# Mutational analysis of a nanobody designed against PemK

The target is the bacterial mRNA interferase PemK.

Target sequence: MKHEAGRVVLIPFPFSDPKSQKKRPVLMLTAPDGFGDFIALAITSKGYHANAVTLVQDDMEEGVLPKPSWIRTDKVFTLSHDFIVSMVGRVSGKVVEQAVMGLCNKVSA

Starting nanobody, numbered sequentially along the chain: QVQLVQSGGGLVQAGGSLRLSCAASVRDFSSYLVGWYRQAPGKQRELVADILSNGYTNYADSGKGRFTISRDNAKNTVYLQMNRLKPEDTAVYYCHAFDWLDDTDSAWGQGTQVTVSS

Backbone model:
């Protein structure tokens, strides 16, 4: 299983409960580091988000996105690859660049 | 809201096999993570296996190598093939569907008893 930047994966939610039945999608911004940790942004299909990058099926290089969605550039997490439950797919490099730029703009404001 | 109807289960001798089915009542099942859980008397409900519409699967250690989850998207049905059953597999088995993208719809099946006699 390749864990790399641009992957969309499912993680148990809340992220502090690895046995949760609820799973939420996140976009990996980095590959796991030497301790297996990676940086990620939350993905949602609920409502409009002013600080979000639009994600549609045409943006997916791999996998299926059931509905138009948003990458939340204001919802950043450090997560362990050990808790990745499923691999949804992968977004284009352009989407990753937009997401990183959005995060950087948010934290530099 | 998704509704789930289970079938299969019953009494089987150790070493035997059973196939569980979980049929969904939604028009588009593709956004759901579907899994099988089990609950033995006096124990907490635990994941057995789950599957996404793209065929990606996850298995708990207890049934790894013996259990196979599969999905027929045309029939909106998920199956659990259980082989080489052991008395320790005795439990009520539940299917669960969760809309992983919306997080607004989930459901449990009604449960089916699996009893493995030694």
């Amino acid at each position: 299983m390749k864990h790399e930047a641009g992957r969309v994966v499912l993680i148990p939610f809340p992220f502090s409960d690895p046995k949760s039945q609820k799973k939420r999608p996140v976009l990996m911004l980095t590959a796991p580091d030497g301790f297996g940790d990676f940086i990620a942004l939350a993905i949602t299909s609920k409502g409009y988000h002013a600080n979000a990058v639009t994600l549609v099926q045409d943006d997916m290089e791999e996998g299926v996105l059931p509905k138009p969605s948003w990458i939340r550039t204001d919802k950043v997490f450090t997560l362990s690859h050990d808790f990745i439950v499923s691999m949804v797919g992968r977004v284009s490099g352009k989407v990753v660049e937009q997401a990183v730029m959005g995060l950087c703009n948010k934290v530099s404001a | 809201q998704v509704q789930l109807v289970q079938s299969g289960g019953g009494l089987v001798q150790a070493g035997g096999s059973l196939r569980l089915s979980c049929a969904a009542s939604v028009r588009d099942f593709s956004s759901y993570l579907v899994g099988w859980y089990r609950q033995a008397p006096g124990k907490q409900r635990e994941l057995v296996a789950d599957i996404l519409s793209n065929g990606y699967t996850n298995y708990a250690d207890s049934g790894k190598g013996r259990f196979t989850i599969s999905r027929d998207n045309a029939k909106n049905t998920v199956y659990l093939q259980m082989n080489r059953l052991k008395p320790e597999d005795t439990a009520v088995y539940y299917c669960h569907a969760f809309d992983w993208l919306d997080d607004t719809d989930s459901a449990w099946g009604q449960g089916t008893q699996v009893t493995v006699s030694s």

All structures and binding effects described here are predicted by computation, and none has been measured.

## Round 1

Mutating binder aspartate 102 to histidine is expected to make the nanobody bind far more weakly. Asp102 hydrogen-bonds to target Ser45, makes a backbone hydrogen bond to Lys46 and forms a salt bridge with Lys67. The variant has no reliable bound structure, possibly because a bulkier, largely neutral ring suits this lysine-rich site poorly. The starting nanobody remains the working design.

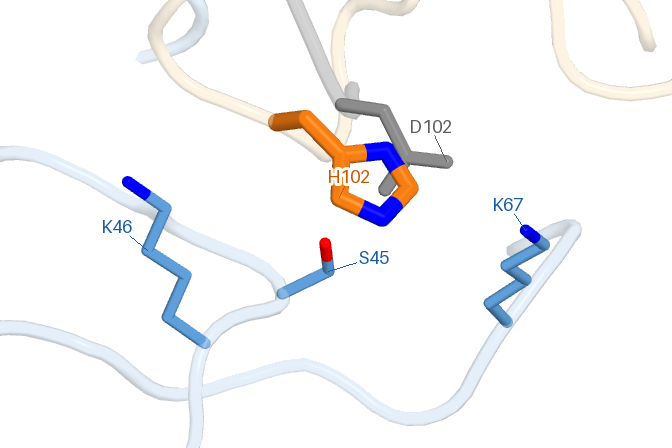
Aspartate 102 to histidine beside target Ser45, Lys46 and Lys67, with the old side chain gray, the new one orange and target residues blue. Here and below, any dashes link polar atoms that lie close in one sampled model; the discussion ignores those that don't recur across predictions.

## Round 2

With binder phenylalanine 98 mutated to tyrosine, the predicted grip on PemK is tighter than before. The ring still rests against target Lys22 and Lys23 and now reaches Arg24, suggesting that a hydroxyl suits these polar surroundings. Elsewhere, binder Asp50 gains a salt bridge with target Lys23, while binder Leu52 leaves target Ser86 and binder Asp102 loses its bridge to target Lys67. Tyr98 enters the working design.

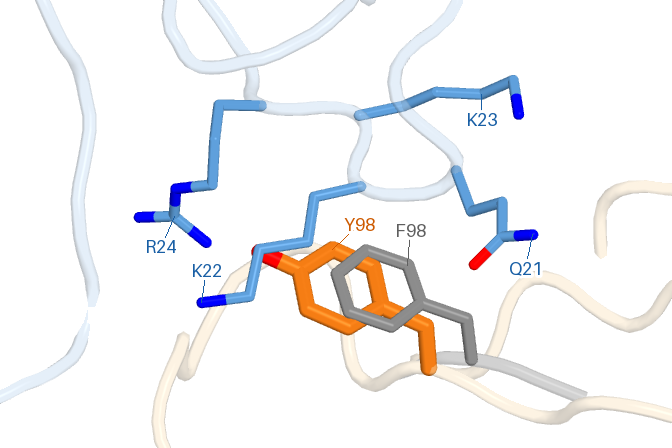
Phenylalanine 98 to tyrosine, with target Gln21, Lys22, Lys23 and Arg24.

## Round 3

For binder leucine 101 to arginine with aspartate 103 to alanine, predicted affinity drops sharply. Leu101 lies against target Leu65, Pro66 and Lys67, with backbone hydrogen bonds to Arg24 and Ser45, and binder Asp103 contacts target Arg24. The variant cannot be placed with confidence. Adding a positive charge and removing a negative one probably both work against this basic surface. Neither mutation is kept.

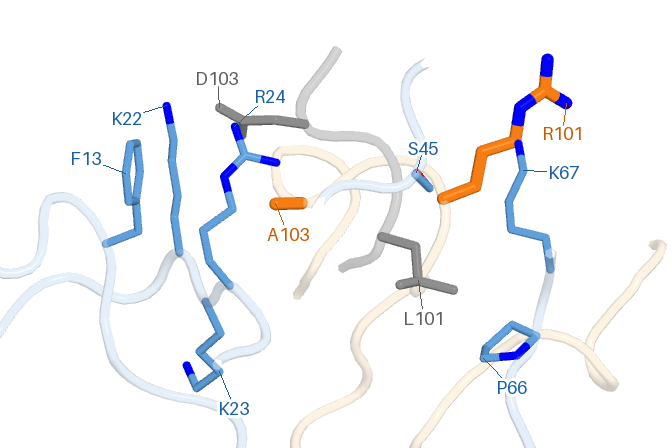
Leucine 101 to arginine and aspartate 103 to alanine, with target Arg24, Ser45, Pro66 and Lys67.

## Round 4

Binder serine 30 to tryptophan and tyrosine 98 to glutamate are together predicted to weaken binding greatly, and both are discarded. Ser30 contacts target Pro66, and binder Tyr98 lies along target Lys22, Lys23 and Arg24. No dependable complex emerges, so the added bulk at position 30 cannot be separated from the lost ring at 98.

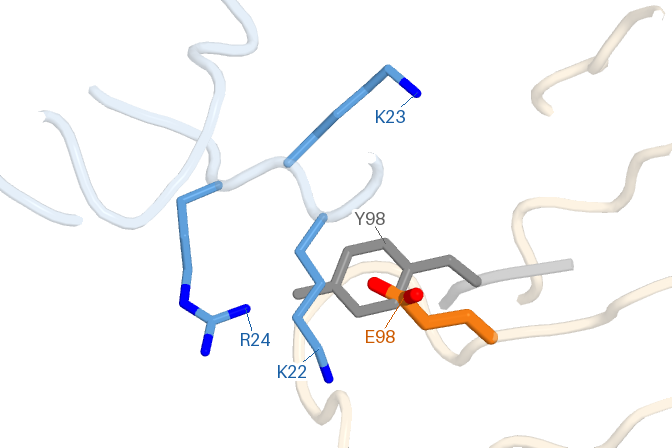
Tyrosine 98 to glutamate, with target Lys22, Lys23 and Arg24.

## Round 5

With binder tyrosine 98 mutated to aspartate, the modelled association is far weaker than in the working design. The ring's contacts with target Lys22, Lys23 and Arg24 give way to an uncertain binding mode. Although these neighbours are positive, a short acid apparently cannot replace an aromatic surface lying against their long side chains. Tyr98 stays.

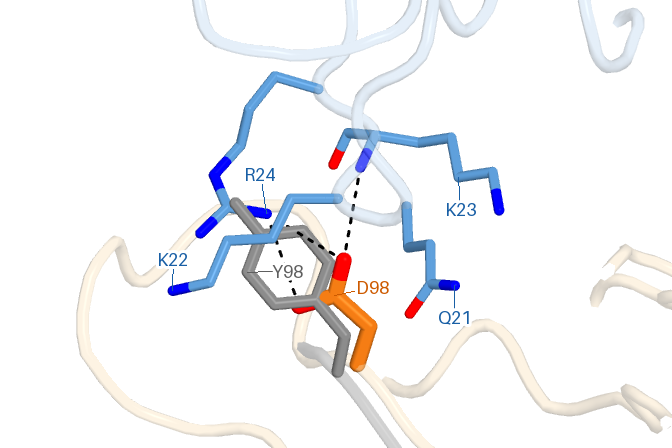
Tyrosine 98 to aspartate, with target Gln21, Lys22, Lys23 and Arg24.

## Round 6

Prediction places binder tyrosine 56 to isoleucine, combined with asparagine 58 to aspartate, above the working design. Tyr56 rests on target Ser86 and Met87, whereas isoleucine only grazes that strand. Binder Asn58 scarcely reaches target Val85, but aspartate forms a salt bridge with target Lys23, a plausible though unisolated source of the gain.

Binder Tyr98 also gains a hydrogen bond to the target Lys23 backbone, and binder Ser31 meets target Lys67, while binder Asn54 loses its bond to the target Met87 backbone. Both mutations are carried forward.

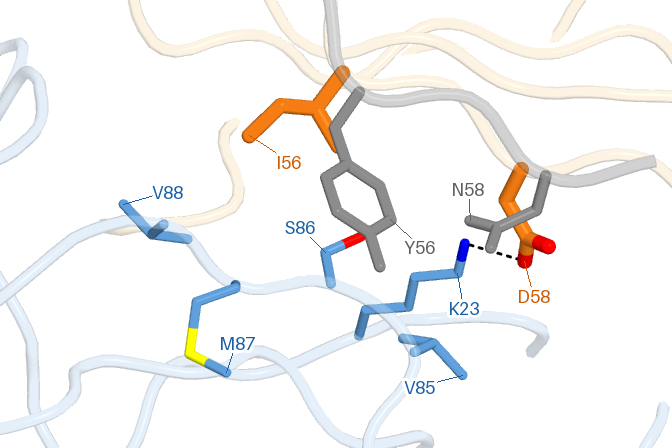
Tyrosine 56 to isoleucine and asparagine 58 to aspartate, with target Lys23 and Val85 through Val88.

## Round 7

One would expect binder aspartate 99 to arginine to give much weaker binding. Asp99 forms a salt bridge with target Lys67, and the variant yields no trustworthy complex. Reversing the charge probably turns that attraction into repulsion. Asp99 is retained.

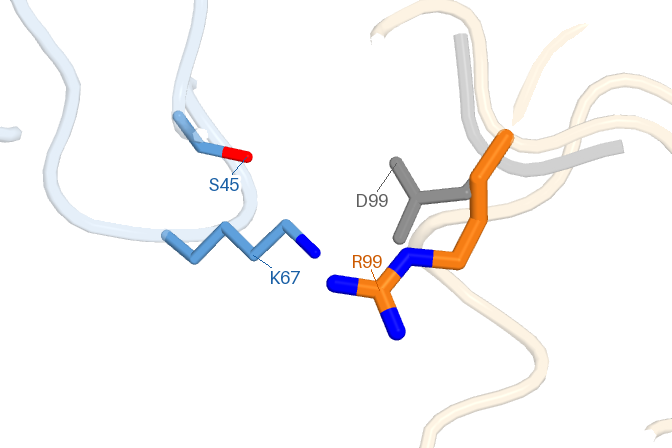
Aspartate 99 to arginine, overlaid on the earlier design's pose, with target Ser45 and Lys67.

## Round 8

After binder serine 30 to arginine and threonine 104 to isoleucine, the predicted grip is about as tight as before. Either residue at position 30 only brushes target Pro66, and isoleucine contacts target Lys46 as the similarly branched threonine does. The interface seems to gain nothing, and neither mutation is adopted.

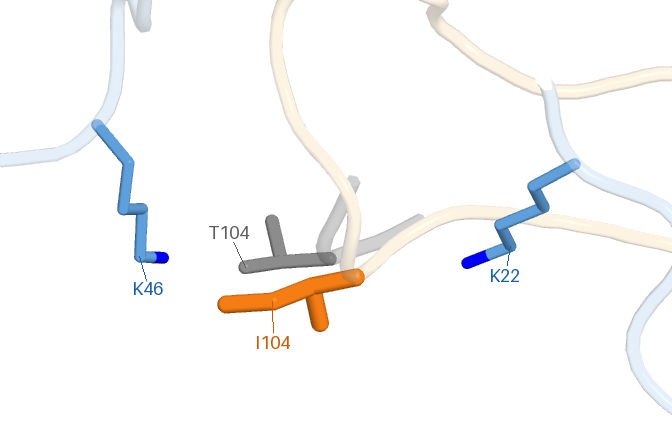
Threonine 104 to isoleucine, with target Lys22 and Lys46.

## Round 9

For binder asparagine 54 to serine with serine 106 to glutamate, predicted affinity goes up. Position 54 trades a marginal contact with target Val88 for packing against Val64. Binder Ser106 hardly reaches target Lys22, whereas the longer glutamate lies against it and forms a salt bridge. Either new contact may contribute, and both mutations join the working design.

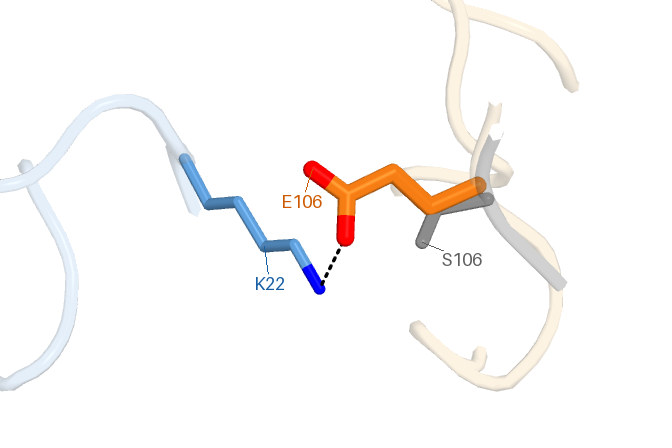
Serine 106 to glutamate, with target Lys22.

## Round 10

Binder serine 31 to aspartate and aspartate 102 to glutamate are predicted to leave binding essentially unchanged. Position 31 gains a salt bridge with target Lys67 but gives up Pro66. Binder Asp102 by now bridges to that lysine again, and glutamate preserves the pairing while adding contact with target Ser45. Binder Leu33 loses contact with target Lys23. Gains and losses may cancel, and the pair is not kept.

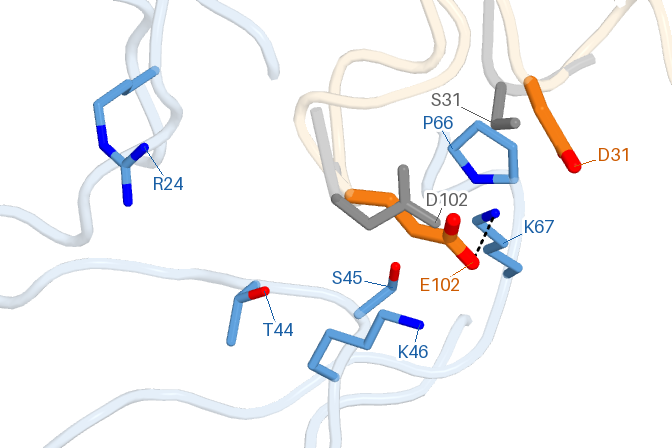
Serine 31 to aspartate and aspartate 102 to glutamate, with target Ser45, Lys46, Pro66 and Lys67.

## Round 11

With binder serine 53 to glycine and leucine 101 to phenylalanine, the modelled association is far weaker. Position 53 loses only a faint contact with target Pro66. Binder Phe101 reaches target Pro25 and Ser69 but lacks leucine's backbone hydrogen bonds to target Arg24, Thr44 and Ser45. Binder Asp102 and Asp103 also lose their salt bridges with target Lys67 and Lys22, respectively. The ring may displace the loop, although glycine's flexibility could also matter. Both are discarded.

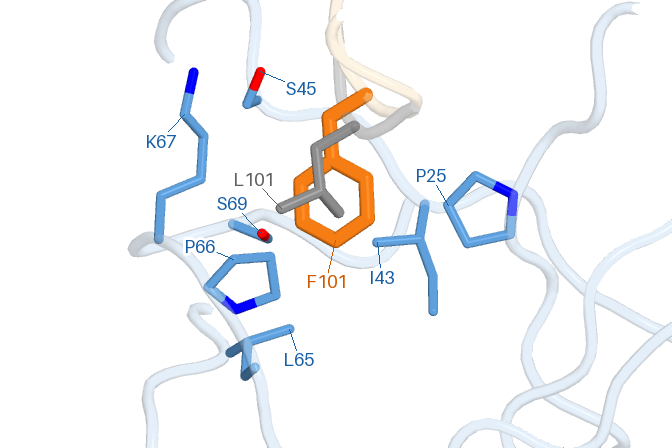
Leucine 101 to phenylalanine, with target Pro25, Ser45, Leu65, Pro66 and Ser69.

## Round 12

Prediction places binder isoleucine 56 to leucine with aspartate 99 to tyrosine far below the working design. Position 56 still contacts target Val88, while position 99 exchanges its salt bridge with target Lys67 for a hydrogen bond and packing. Binder Leu101 and Asp102 gain contacts with target Ser45, but binder Ser31 leaves target Pro66 and Lys67, and binder Leu52 leaves target Leu10. The missing charge is a likely cause, though not isolated here. Neither mutation is kept.

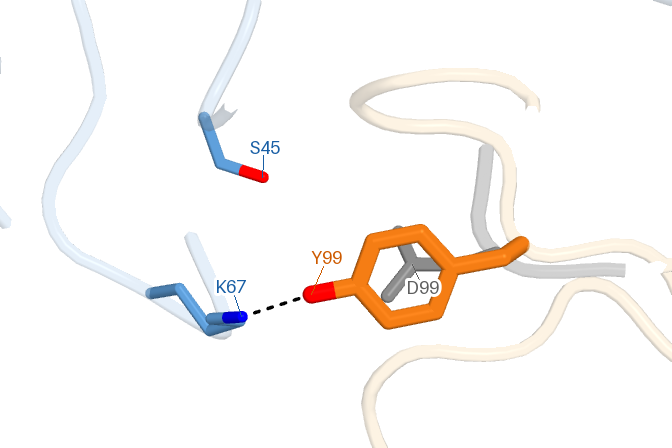
Aspartate 99 to tyrosine, with target Ser45 and Lys67.

## Round 13

The binder leucine 101 to tyrosine variant is expected to bind much more weakly. Tyrosine reaches target Pro25 and Ile43 and hydrogen-bonds to Ser69, yet the backbone hydrogen bonds to target Arg24, Thr44 and Ser45 disappear, as do the salt bridges of binder Asp102 and Asp103. This single mutation echoes round 11, suggesting that a large ring makes its new contacts at the expense of the loop's fit. Leu101 stays.

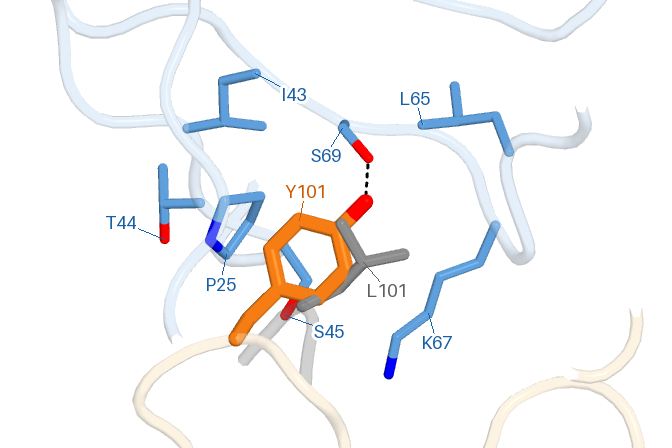
Leucine 101 to tyrosine, with target Pro25, Ile43, Thr44, Ser45 and Ser69.

## Round 14

With binder serine 30 mutated to methionine, the predicted grip is not appreciably tighter or looser. Both residues merely skim target Pro66, consistent with a peripheral position where extra length finds no partner. The working design is unchanged.

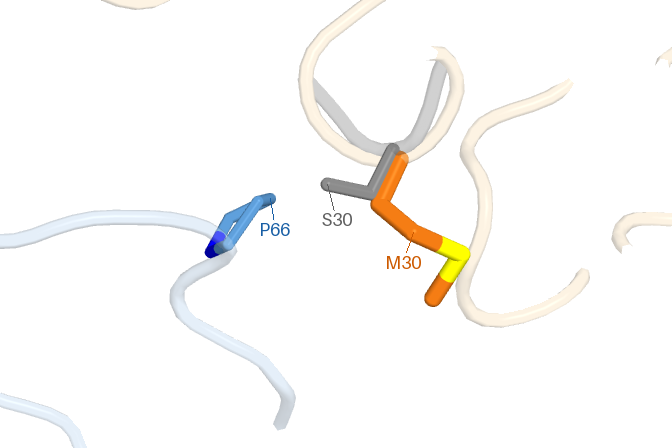
Serine 30 to methionine, with target Pro66.

## Round 15

For binder isoleucine 56 to serine with aspartate 58 to asparagine, predicted affinity goes down. Position 56 no longer rests on target Val88, and the neutral amide at 58 gives up the salt bridge with target Lys23. Binder Tyr37 switches its hydrogen bond from target Gln21 to Lys23, binder Tyr98 loses its bond to that lysine's backbone, and binder Leu52 leaves target Leu10. Lost charge and lost hydrophobic contact may both count. Ile56 and Asp58 are retained.

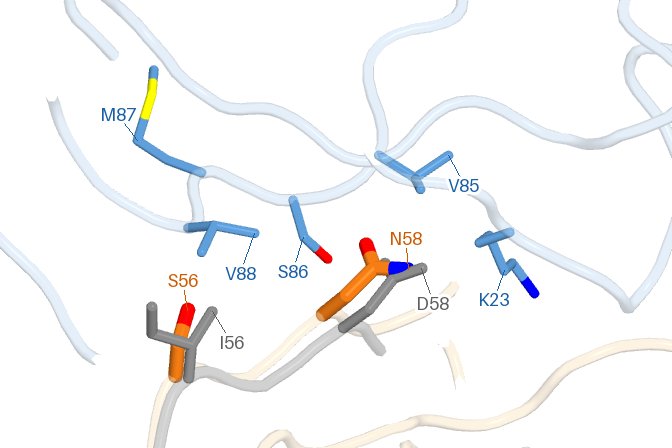
Isoleucine 56 to serine and aspartate 58 to asparagine, with target Lys23 and Val85 through Val88.

## Round 16

Binder serine 31 to threonine and aspartate 99 to arginine are predicted to weaken binding severely. Ser31 contacts target Pro66 and Lys67, and binder Asp99 pairs with the same lysine. The variant's contacts are uncertain, but round 7 suggests that the charge reversal is enough to explain the loss. Neither is adopted.

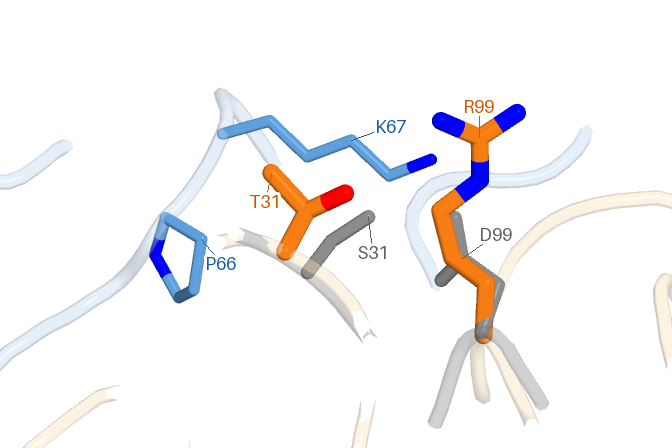
Serine 31 to threonine and aspartate 99 to arginine, overlaid on the earlier design's pose, with target Pro66 and Lys67.

## Round 17

With binder aspartate 99 to tryptophan and leucine 101 to valine, the modelled association is far weaker. The mutations remove a charged partner of target Lys67 and shorten the side chain lying against target Leu65, Pro66 and Lys67. No reliable complex is obtained, and either change could be responsible. Both are discarded.

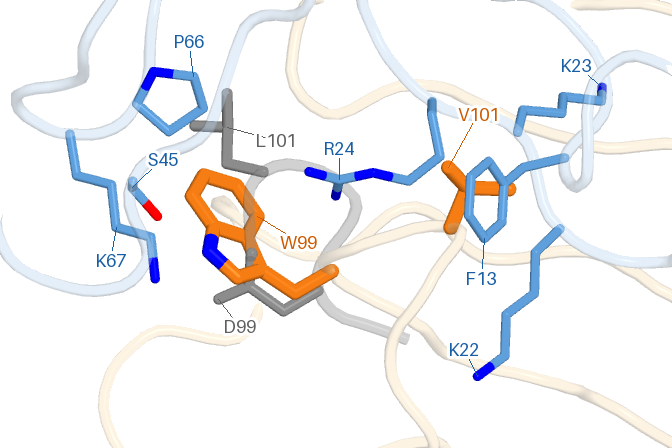
Aspartate 99 to tryptophan and leucine 101 to valine, overlaid on the earlier design's pose, with target Arg24, Ser45, Pro66 and Lys67.

## Final design and predicted preferences of PemK

The best design combines phenylalanine 98 to tyrosine, tyrosine 56 to isoleucine, asparagine 58 to aspartate, asparagine 54 to serine and serine 106 to glutamate. It is predicted to bind far better than the starting nanobody, with a confidently modelled interface.

Final sequence: QVQLVQSGGGLVQAGGSLRLSCAASVRDFSSYLVGWYRQAPGKQRELVADILSSGITDYADSGKGRFTISRDNAKNTVYLQMNRLKPEDTAVYYCHAYDWLDDTDEAWGQGTQVTVSS

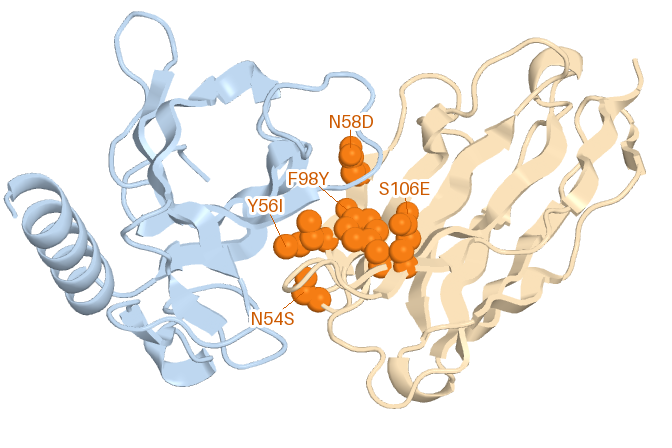
The whole final complex, with PemK pale blue, the nanobody pale orange and side chains that differ from the start as orange spheres.

The predictions favor a closely fitted CDR3, the binder's third recognition loop. An aromatic residue at 98, preferably tyrosine, lies along target Lys22 and bonds to the Lys23 backbone. Binder Trp100, never varied, covers target Leu10, Pro25, Pro66 and Val88. Leucine at binder position 101 packs against the target while allowing backbone hydrogen bonds to its Arg24, Thr44 and Ser45.

Around this core, the predictions favor acids within reach of the target's lysines: binder Asp50 and Asp58 for Lys23, binder Asp99 and Asp102 for Lys67, and binder Asp103 and Glu106 for Lys22. Binder Leu52 and Ile56 add hydrophobic contact with target Leu10 and Val88, and the small binder Ser54 meets target Val64.

The predictions disfavor arginine at binder position 99, histidine at 102, a large ring at 101 and an acid in place of the ring at 98. Arginine or methionine at 30, isoleucine at 104 and a further acid at 31 bring no evident gain in the variants tried. Negative charge appears most useful where it adds a salt bridge without sacrificing existing packing.